Q: The target is a Mur ligase N-terminal catalytic domain-containing protein from a Chloroflexota bacterium: MRLDELARGAGAVLEGDPEVEITGIAYDSRRVSPGDLFVAVHGLHVDGHHYVGDAVAKGAAAIALERRVEVPKGVAVLRMPSTRIGLAELSAEFYGPVR

The starting nanobody, numbered sequentially like the target, is: EVQLAESGGGLVEPGGSLRLSCAASGRIFLIVLMGWGRQAPGKQRELVATIDLVGDAKYVDSVKGRFTISRDNAKNTVYLQMNSLKPEDTAVYYCNALARLLSGPTDDSWGQGTQVTVSS

This is the structural model for those sequences.
Amino acid sequence: MRLDELARGAGAVLEGDPEVEITGIAYDSRRVSPGDLFVAVHGLHVDGHHYVGDAVAKGAAAIALERRVEVPKGVAVLRMPSTRIGLAELSAEFYGPVR
Amino acid sequence: EVQLAESGGGLVEPGGSLRLSCAASGRIFLIVLMGWGRQAPGKQRELVATIDLVGDAKYVDSVKGRFTISRDNAKNTVYLQMNSLKPEDTAVYYCNALARLLSGPTDDSWGQGTQVTVSS
Repeated sequence: MRLDELARGAGAVLEGDPEVEITGIAYDSRRVSPGDLFVAVHGLHVDGHHYVGDAVAKGAAAIALERRVEVPKGVAVLRMPSTRIGLAELSAEFYGPVR
Repeated sequence: EVQLAESGGGLVEPGGSLRLSCAASGRIFLIVLMGWGRQAPGKQRELVATIDLVGDAKYVDSVKGRFTISRDNAKNTVYLQMNSLKPEDTAVYYCNALARLLSGPTDDSWGQGTQVTVSS
């Protein structure tokens, strides 16, 4: 799914290449696969915003954030007020009935 | 708008087991995460286990290896199998669901809780 379609469906602000292809959604940096959108949420142990670099190193094609953190150069970003709510919105768009 | 109904709590001896269940209902399009939190007397509620829509489970260190979370997507139900229970596991256990509704806002809800008591 194209990043711009995913951003529009979730009401997120897109920064970067709108044509990035997203092949999965991850919110745990340790489980990122190439092509994933990494959604930085507060997990059971850690704040995912501290692991953006790790997610990109594992092949994240784009990053979703609720606050400003350092992002590797050239990586597309989705910005939203709440990444926990955004995870639900993005997952519904990606995994739900597609058009 | 999501209603969560917990069951399975009770009194158990140390080393014993309990299985908690939580059924989610409402006008649900998709449940992204389900989980269990617990609140011991005098403490803040803490999440202890979560499971996502593809079955990926996560646990806090204090329950890892003893608790198993699972979900049945057809029933919108989450389970927590609690083995090797210890007195420090005594708490009210709350179900949590992060859900996209058919209409209306994304819902991040907690149930009313079920008491688990582990006593010697």

Where do they meet?

A: On the target's helical stretch from R84 to Y95 and nearby loops carrying Y27, D28, R31, L44, H45, G96 and P97. Every structure and binding outcome here is computed, not measured. Each candidate is compared with the reference, the best design so far.

Q: Binder L53 lies against target Y95, while binder K58 touches target Y27 and forms a salt bridge with D28. True or false: L53→Y with K58→I strengthens binding.

A: False; predicted binding is essentially unchanged, and the starting design remains the reference. Y53 still meets Y95, and I58 touches Y27, D28 and target L44. Nonpolar contact may offset the lost salt bridge.

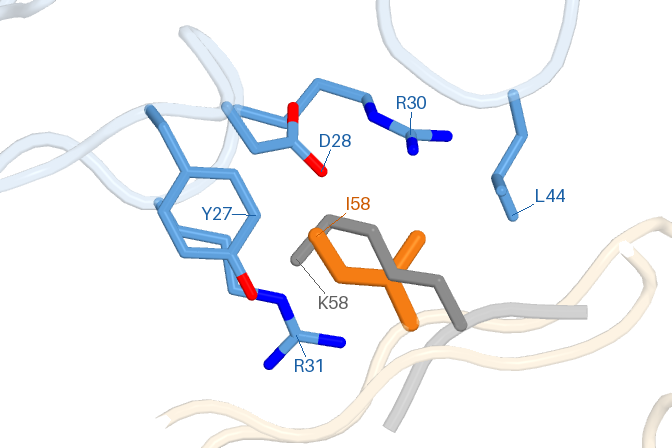
K58→I by target Y27, D28 and L44, with the old side chain gray, the new one orange and target residues blue. Only one of the repeated predictions is pictured each time, with dashes for its possible hydrogen bonds; some don't hold up in repeat predictions, and the text doesn't count them.

Q: Binder D52 hydrogen-bonds to target Y27, L53 meets target Y95, and T106 touches target I85 and A88 and hydrogen-bonds to E89. Is D52→Y, L53→Y and T106→F an upgrade?

A: No, a predicted downgrade, with no reliable binding arrangement. Y53 is tolerated in the previous candidate, so suspicion falls on the rings replacing small polar residues at 52 and 106.

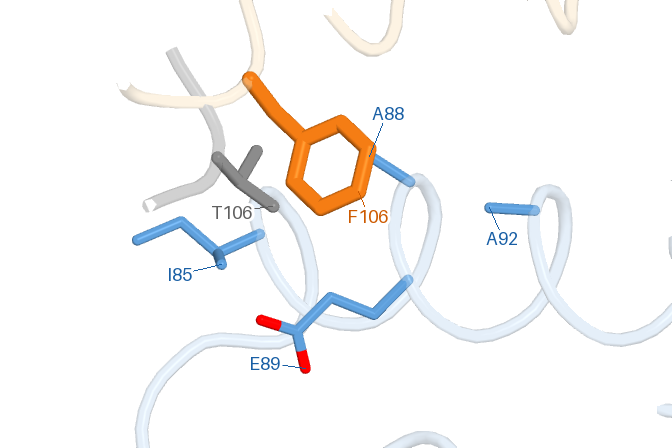
T106→F by target I85, A88 and E89.

Q: Binder L30 touches target S91 and A92; binder R100 touches A92 and pairs with target E89. Is L30→I with R100→T a gain, a loss or neutral?

A: A predicted gain, and the new reference. I30 keeps A92, while T100 rests on target A88, E89 and A92. A compact side chain may suit this helix face better than arginine, though neither mutation is tested alone.

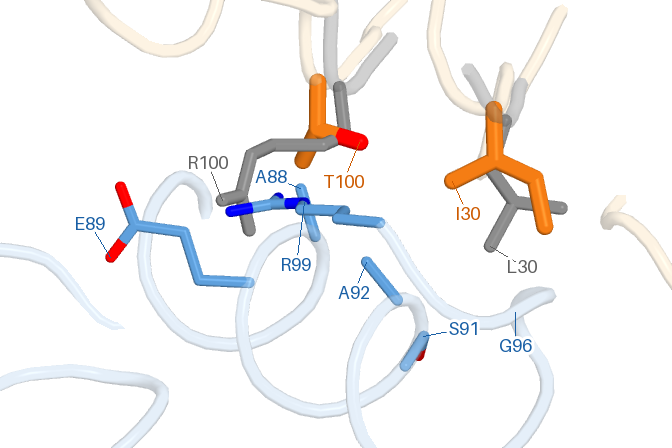
R100→T and L30→I by target A88, E89, S91 and A92.

Q: Binder T50 grazes target L44, and binder L98 sits against target R84 and A88. Could T50→N with L98→W boost affinity?

A: No, predicted binding drops sharply, and the complex is uncertain. Tryptophan may fit poorly where leucine meets the helix, but N50 could also be responsible.

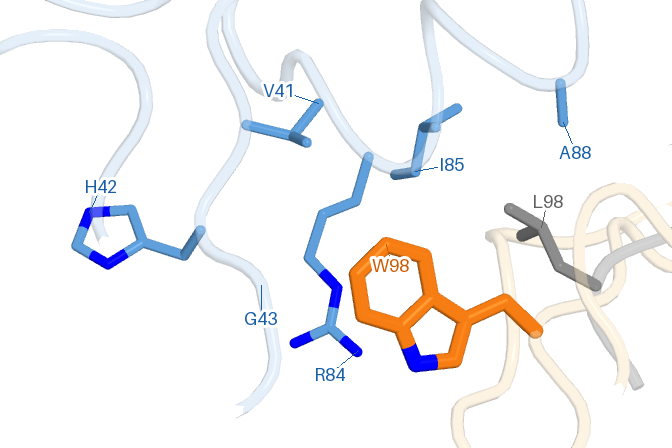
L98→W by target R84, I85 and A88.

Q: Binder D108 forms a salt bridge with target R84. Does D108→A, together with T50→R beside target L44, damage the interface?

A: Yes, modelled binding suffers badly, with no dependable placement. Alanine cannot pair with R84, and arginine brings bulk and charge near a leucine; either might explain it.

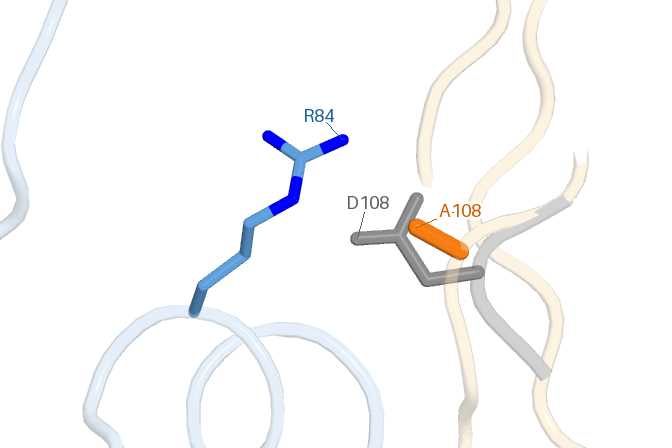
D108→A by target R84, overlaid on the reference's pose.

Q: Binder I30 touches target A92, and the backbone of binder Y59 hydrogen-bonds to target H45. Do I30→P and Y59→I make a weaker binder?

A: Yes, much weaker in the prediction, which settles on no clear arrangement. Proline may distort CDR1, or losing the tyrosine may unsettle the backbone facing H45.

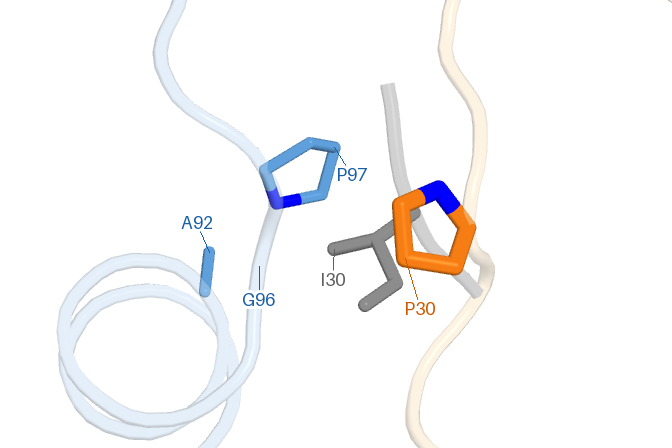
I30→P by target A92, G96 and P97, overlaid on the reference's pose.

Q: Binder F29 covers target A92, G96, P97 and R99, V32 touches target A88 and S91, and P105 has no lasting contact. True or false: F29→Y, V32→A and P105→T strengthen binding.

A: True, predicted binding improves greatly, and this becomes the reference. Y29 keeps the ring's contacts and adds a hydrogen bond to the P97 backbone. A32 touches only A88, and T105 stays clear.

Elsewhere, binder L33 reaches target Y27, the binder's T50 backbone bonds to Y27, and binder E46 bonds to target H45. The D52 hydrogen bond and K58 salt bridge disappear. The new hydroxyl and smaller alanine may let the nanobody settle differently, but the credit is shared.

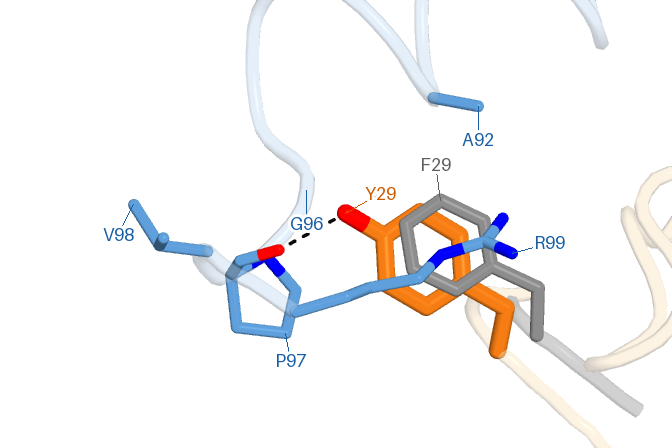
F29→Y by target A92, G96, P97 and R99.

Q: Binder L53 meets target Y95, D56 pairs with target R31, and K58 touches target Y27 and D28. Is L53→I, D56→S and K58→M an upgrade?

A: No, more of a predicted sidegrade, so the reference stays. I53 keeps Y95 and M58 adds target L44. S56 loses the salt bridge but retains a backbone hydrogen bond to Y27, which needs no particular side chain.

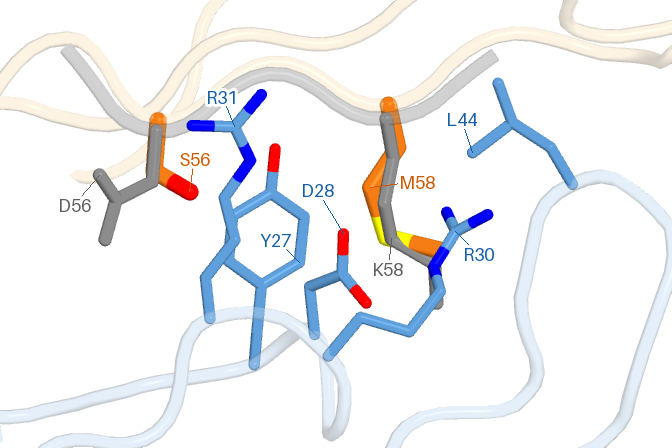
K58→M and D56→S by target Y27, D28, R31 and L44.

Q: Binder I30 now touches target S91 and A92, V54 meets target Y95, and K58 lies along target Y27 and D28. How would you label I30→L, V54→P and K58→M?

A: Neutral, by prediction. L30 additionally reaches Y95, while P54 and M58 preserve their predecessors' contacts. Similar nonpolar surfaces seem to do the same job.

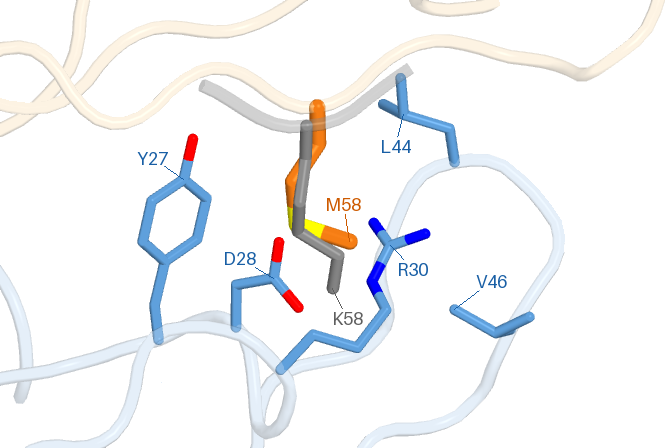
K58→M by target Y27 and D28.

Q: Could just D56→S and K58→M, at the target's R31 salt bridge and Y27–D28 patch, boost affinity?

A: No, binding is expected to stay level. S56 keeps the backbone bond to Y27, and M58 touches Y27 and D28. These binder charges appear dispensable, perhaps because water competes for them.

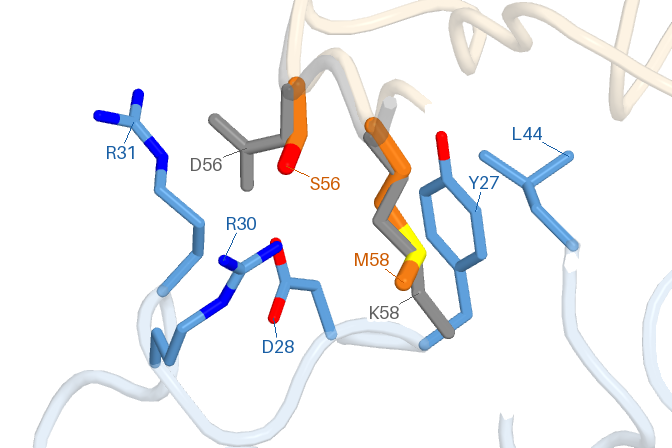
K58→M and D56→S by target Y27, D28 and R31.

Q: Binder Y29 bonds to the target's P97 backbone, A57 brushes target Y27 and D28, and L98 meets target R84 and A88. Do Y29→F, A57→H and L98→M damage the interface?

A: Yes, predicted binding suffers severely, with no trustworthy pose. Losing the hydroxyl and replacing leucine with flexible methionine are plausible causes, though H57 is not cleared.

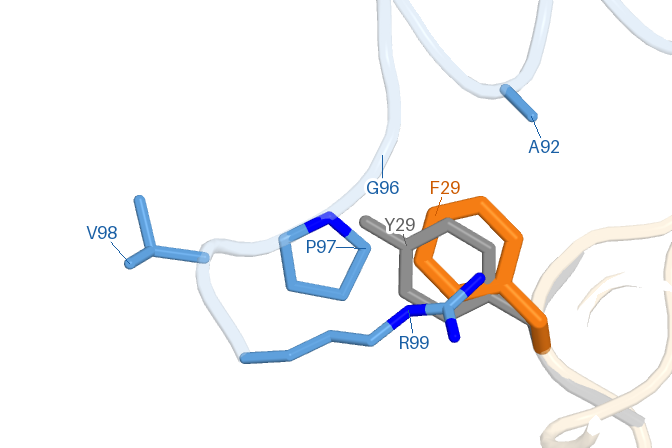
Y29→F by target A92, G96 and P97, overlaid on the reference's pose.

Q: Take binder Y29 at target P97, L53 at target Y95 and A57 near target Y27. Do Y29→H, L53→F and A57→Q weaken binding?

A: Not weaker, just equivalent in the model. H29 touches only P97, F53 keeps Y95, and Q57 skims target Y27, D28 and R31. A polar ring at 29 may suffice even without tyrosine's hydrogen bond.

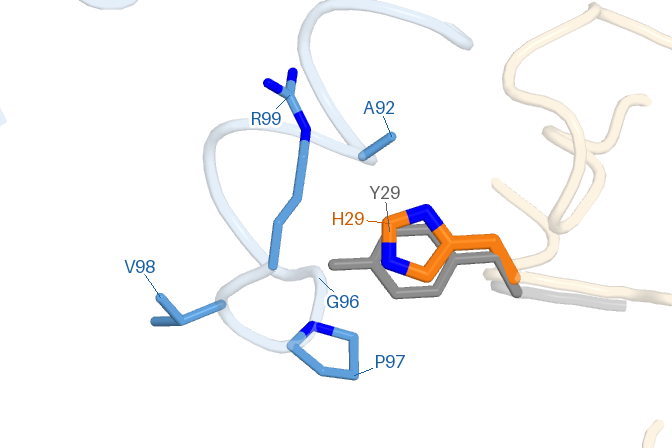
Y29→H by target A92, G96 and P97.

Q: Binder Y29 covers target P97, L33 touches target Y27 and L87, and L98 meets target R84 and A88. True or false: Y29→N, L33→T and L98→I strengthen binding.

A: False; predicted binding is far weaker and the placement unresolved. Removing a ring, shrinking one leucine and reshaping another probably costs too much nonpolar packing.

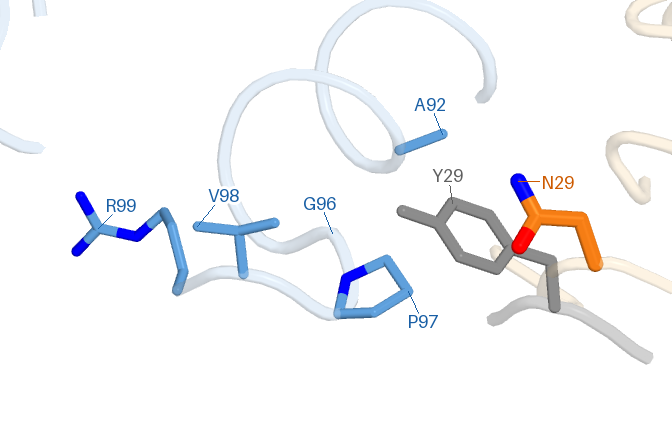
Y29→N by target A92, G96 and P97.

Q: Binder L53 meets target Y95, L98 meets target R84 and A88, and L101 grazes target R99. Is L53→I, L98→M and L101→I an upgrade?

A: No, a large predicted downgrade, without a credible complex. I53 is tolerated earlier and 101 is peripheral, which suggests the shape of L98 matters.

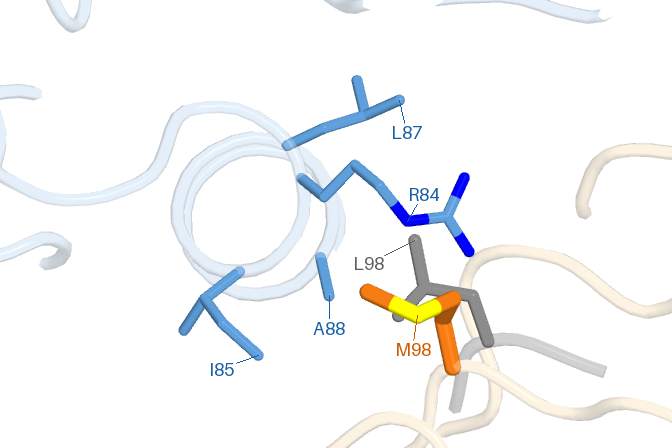
L98→M by target R84, L87 and A88.

Q: Binder L33 touches target Y27 and L87, while Y59 and L102 only brush target L44 and R99, respectively. Gain, loss or neutral for L33→E, Y59→M and L102→K?

A: A heavy predicted loss, with the arrangement left in doubt. Burying glutamate between an aromatic ring and a leucine is probably costly, though the other mutations may contribute.

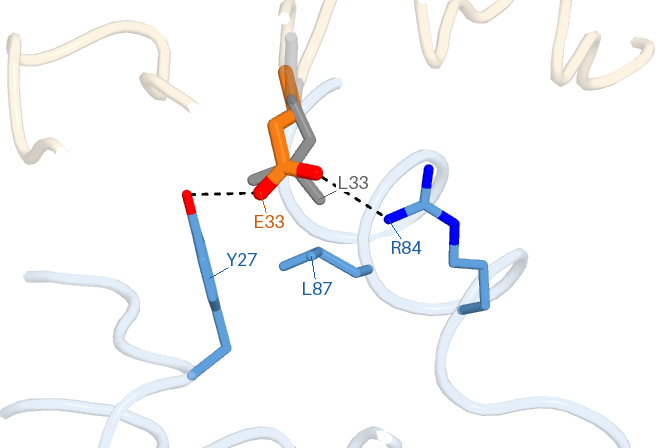
L33→E by target Y27, R84 and L87.

Q: Binder I51 grazes target Y27, and L53 meets target Y95. Could I51→F with L53→V boost affinity?

A: No, modelled binding falls steeply. V53 keeps Y95, but F51 makes no steady contact. Binder T50 loses its hydrogen bonds to Y27 and E46 its bond to target H45, while D52 regains its bond to Y27. The bulky ring may displace CDR2.

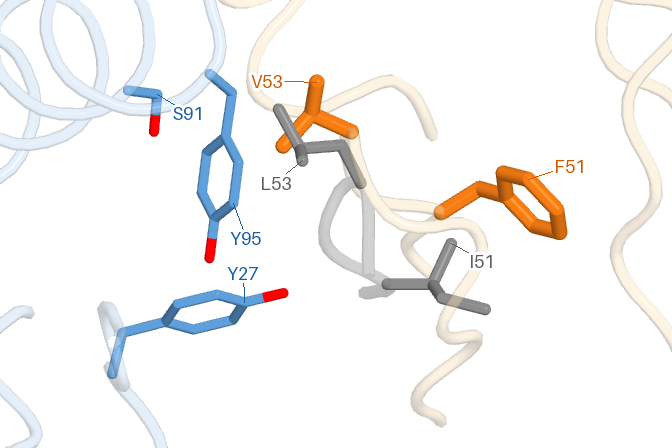
L53→V and I51→F by target Y27, S91 and Y95.

Q: Binder G55 makes no steady contact, A57 brushes target Y27 and D28, and L101 grazes target R99. Do G55→L, A57→K and L101→Y damage the interface?

A: Yes, binding is predicted to suffer greatly. None of the new residues holds onto the target. Binder L33 loses its contact with Y27, T50 its backbone bond there, and E46 its bond to target H45. The effect looks indirect, perhaps because the CDR2 turn needs glycine.

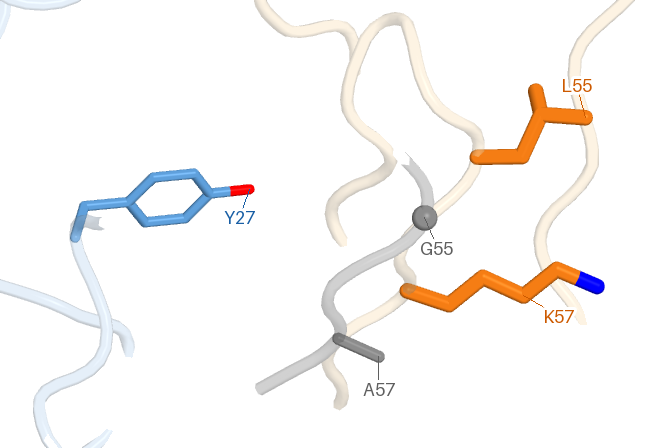
A57→K and G55→L near target Y27.

Q: Binder Y29 bonds to the target's P97 backbone, and L53 meets target Y95. Do Y29→F and L53→I alone make a weaker binder?

A: Yes, far weaker by prediction. Both keep their packing, but F29 cannot make that bond, and the binder's T50 backbone and E46 bonds vanish too. Since I53 is tolerated elsewhere, the missing hydroxyl is the likelier cause.

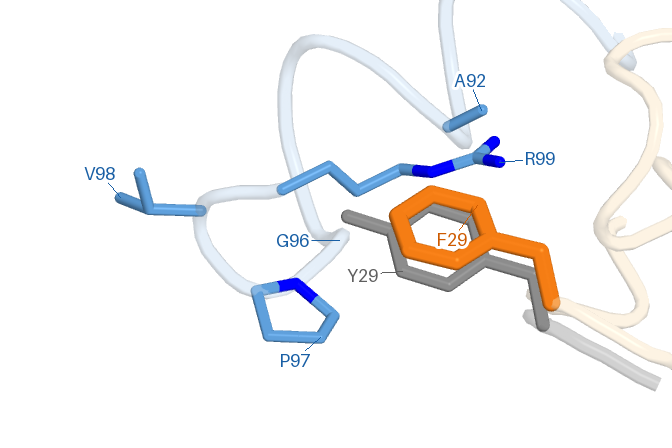
Y29→F by target A92, G96, P97 and R99.

Q: Binder L53 and V54 meet target Y95, and D56 pairs with target R31 and bonds to Y27 through the backbone. True or false: L53→I, V54→P and D56→S strengthen binding.

A: True, predicted binding improves, making this the reference. I53 and P54 rest on Y95, and S56 keeps only the backbone bond. Each appears earlier in a neutral candidate, and the contacts do not explain the gain; proline may stiffen the loop favorably in this combination.

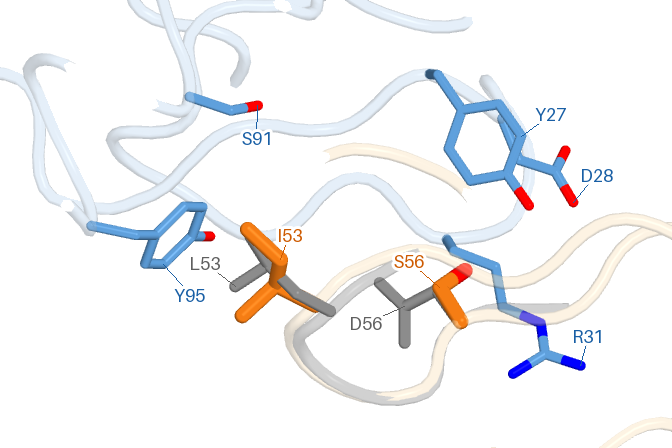
D56→S and L53→I by target Y27, R31 and Y95.

Q: Which design is best overall?

A: That last one, with a confidently modelled interface and far better predicted binding than the start. It carries F29→Y, L30→I, V32→A, L53→I, V54→P, D56→S, R100→T and P105→T: EVQLAESGGGLVEPGGSLRLSCAASGRIYIIALMGWGRQAPGKQRELVATIDIPGSAKYVDSVKGRFTISRDNAKNTVYLQMNSLKPEDTAVYYCNALATLLSGTTDDSWGQGTQVTVSS

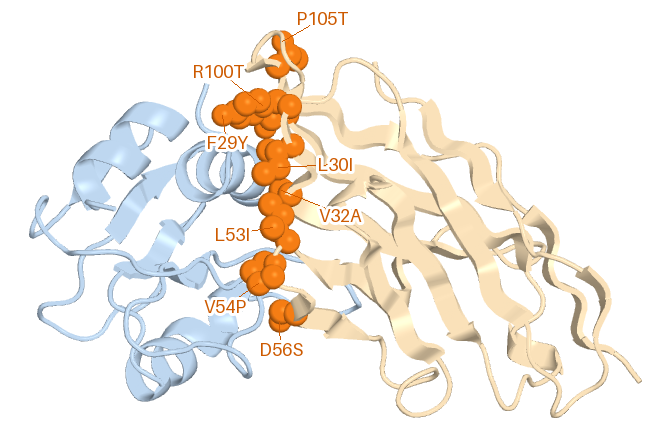
The final complex, with the target pale blue, the binder pale orange and the changed side chains as orange spheres.

Q: What does this target want from a binder?

A: The predictions favor a polar ring at binder 29 against target P97, with tyrosine able to bond to its backbone. Along the target helix they favor compact binder residues at 32 and 100, leucine at 98, N96 and D108 facing target R84, and nonpolar side chains at 30, 53 and 54 around target A92 and Y95. At the target loops, they favor binder L33 and T50 against Y27 and E46 bonded to H45.

Salt bridges from binder 56, 58 and 100 appear optional. The predictions disfavor returning to phenylalanine at 29, charge at 33, bulk at 51 or 55, and replacing T50 or L98, although all these inferences come from mutations made in combination.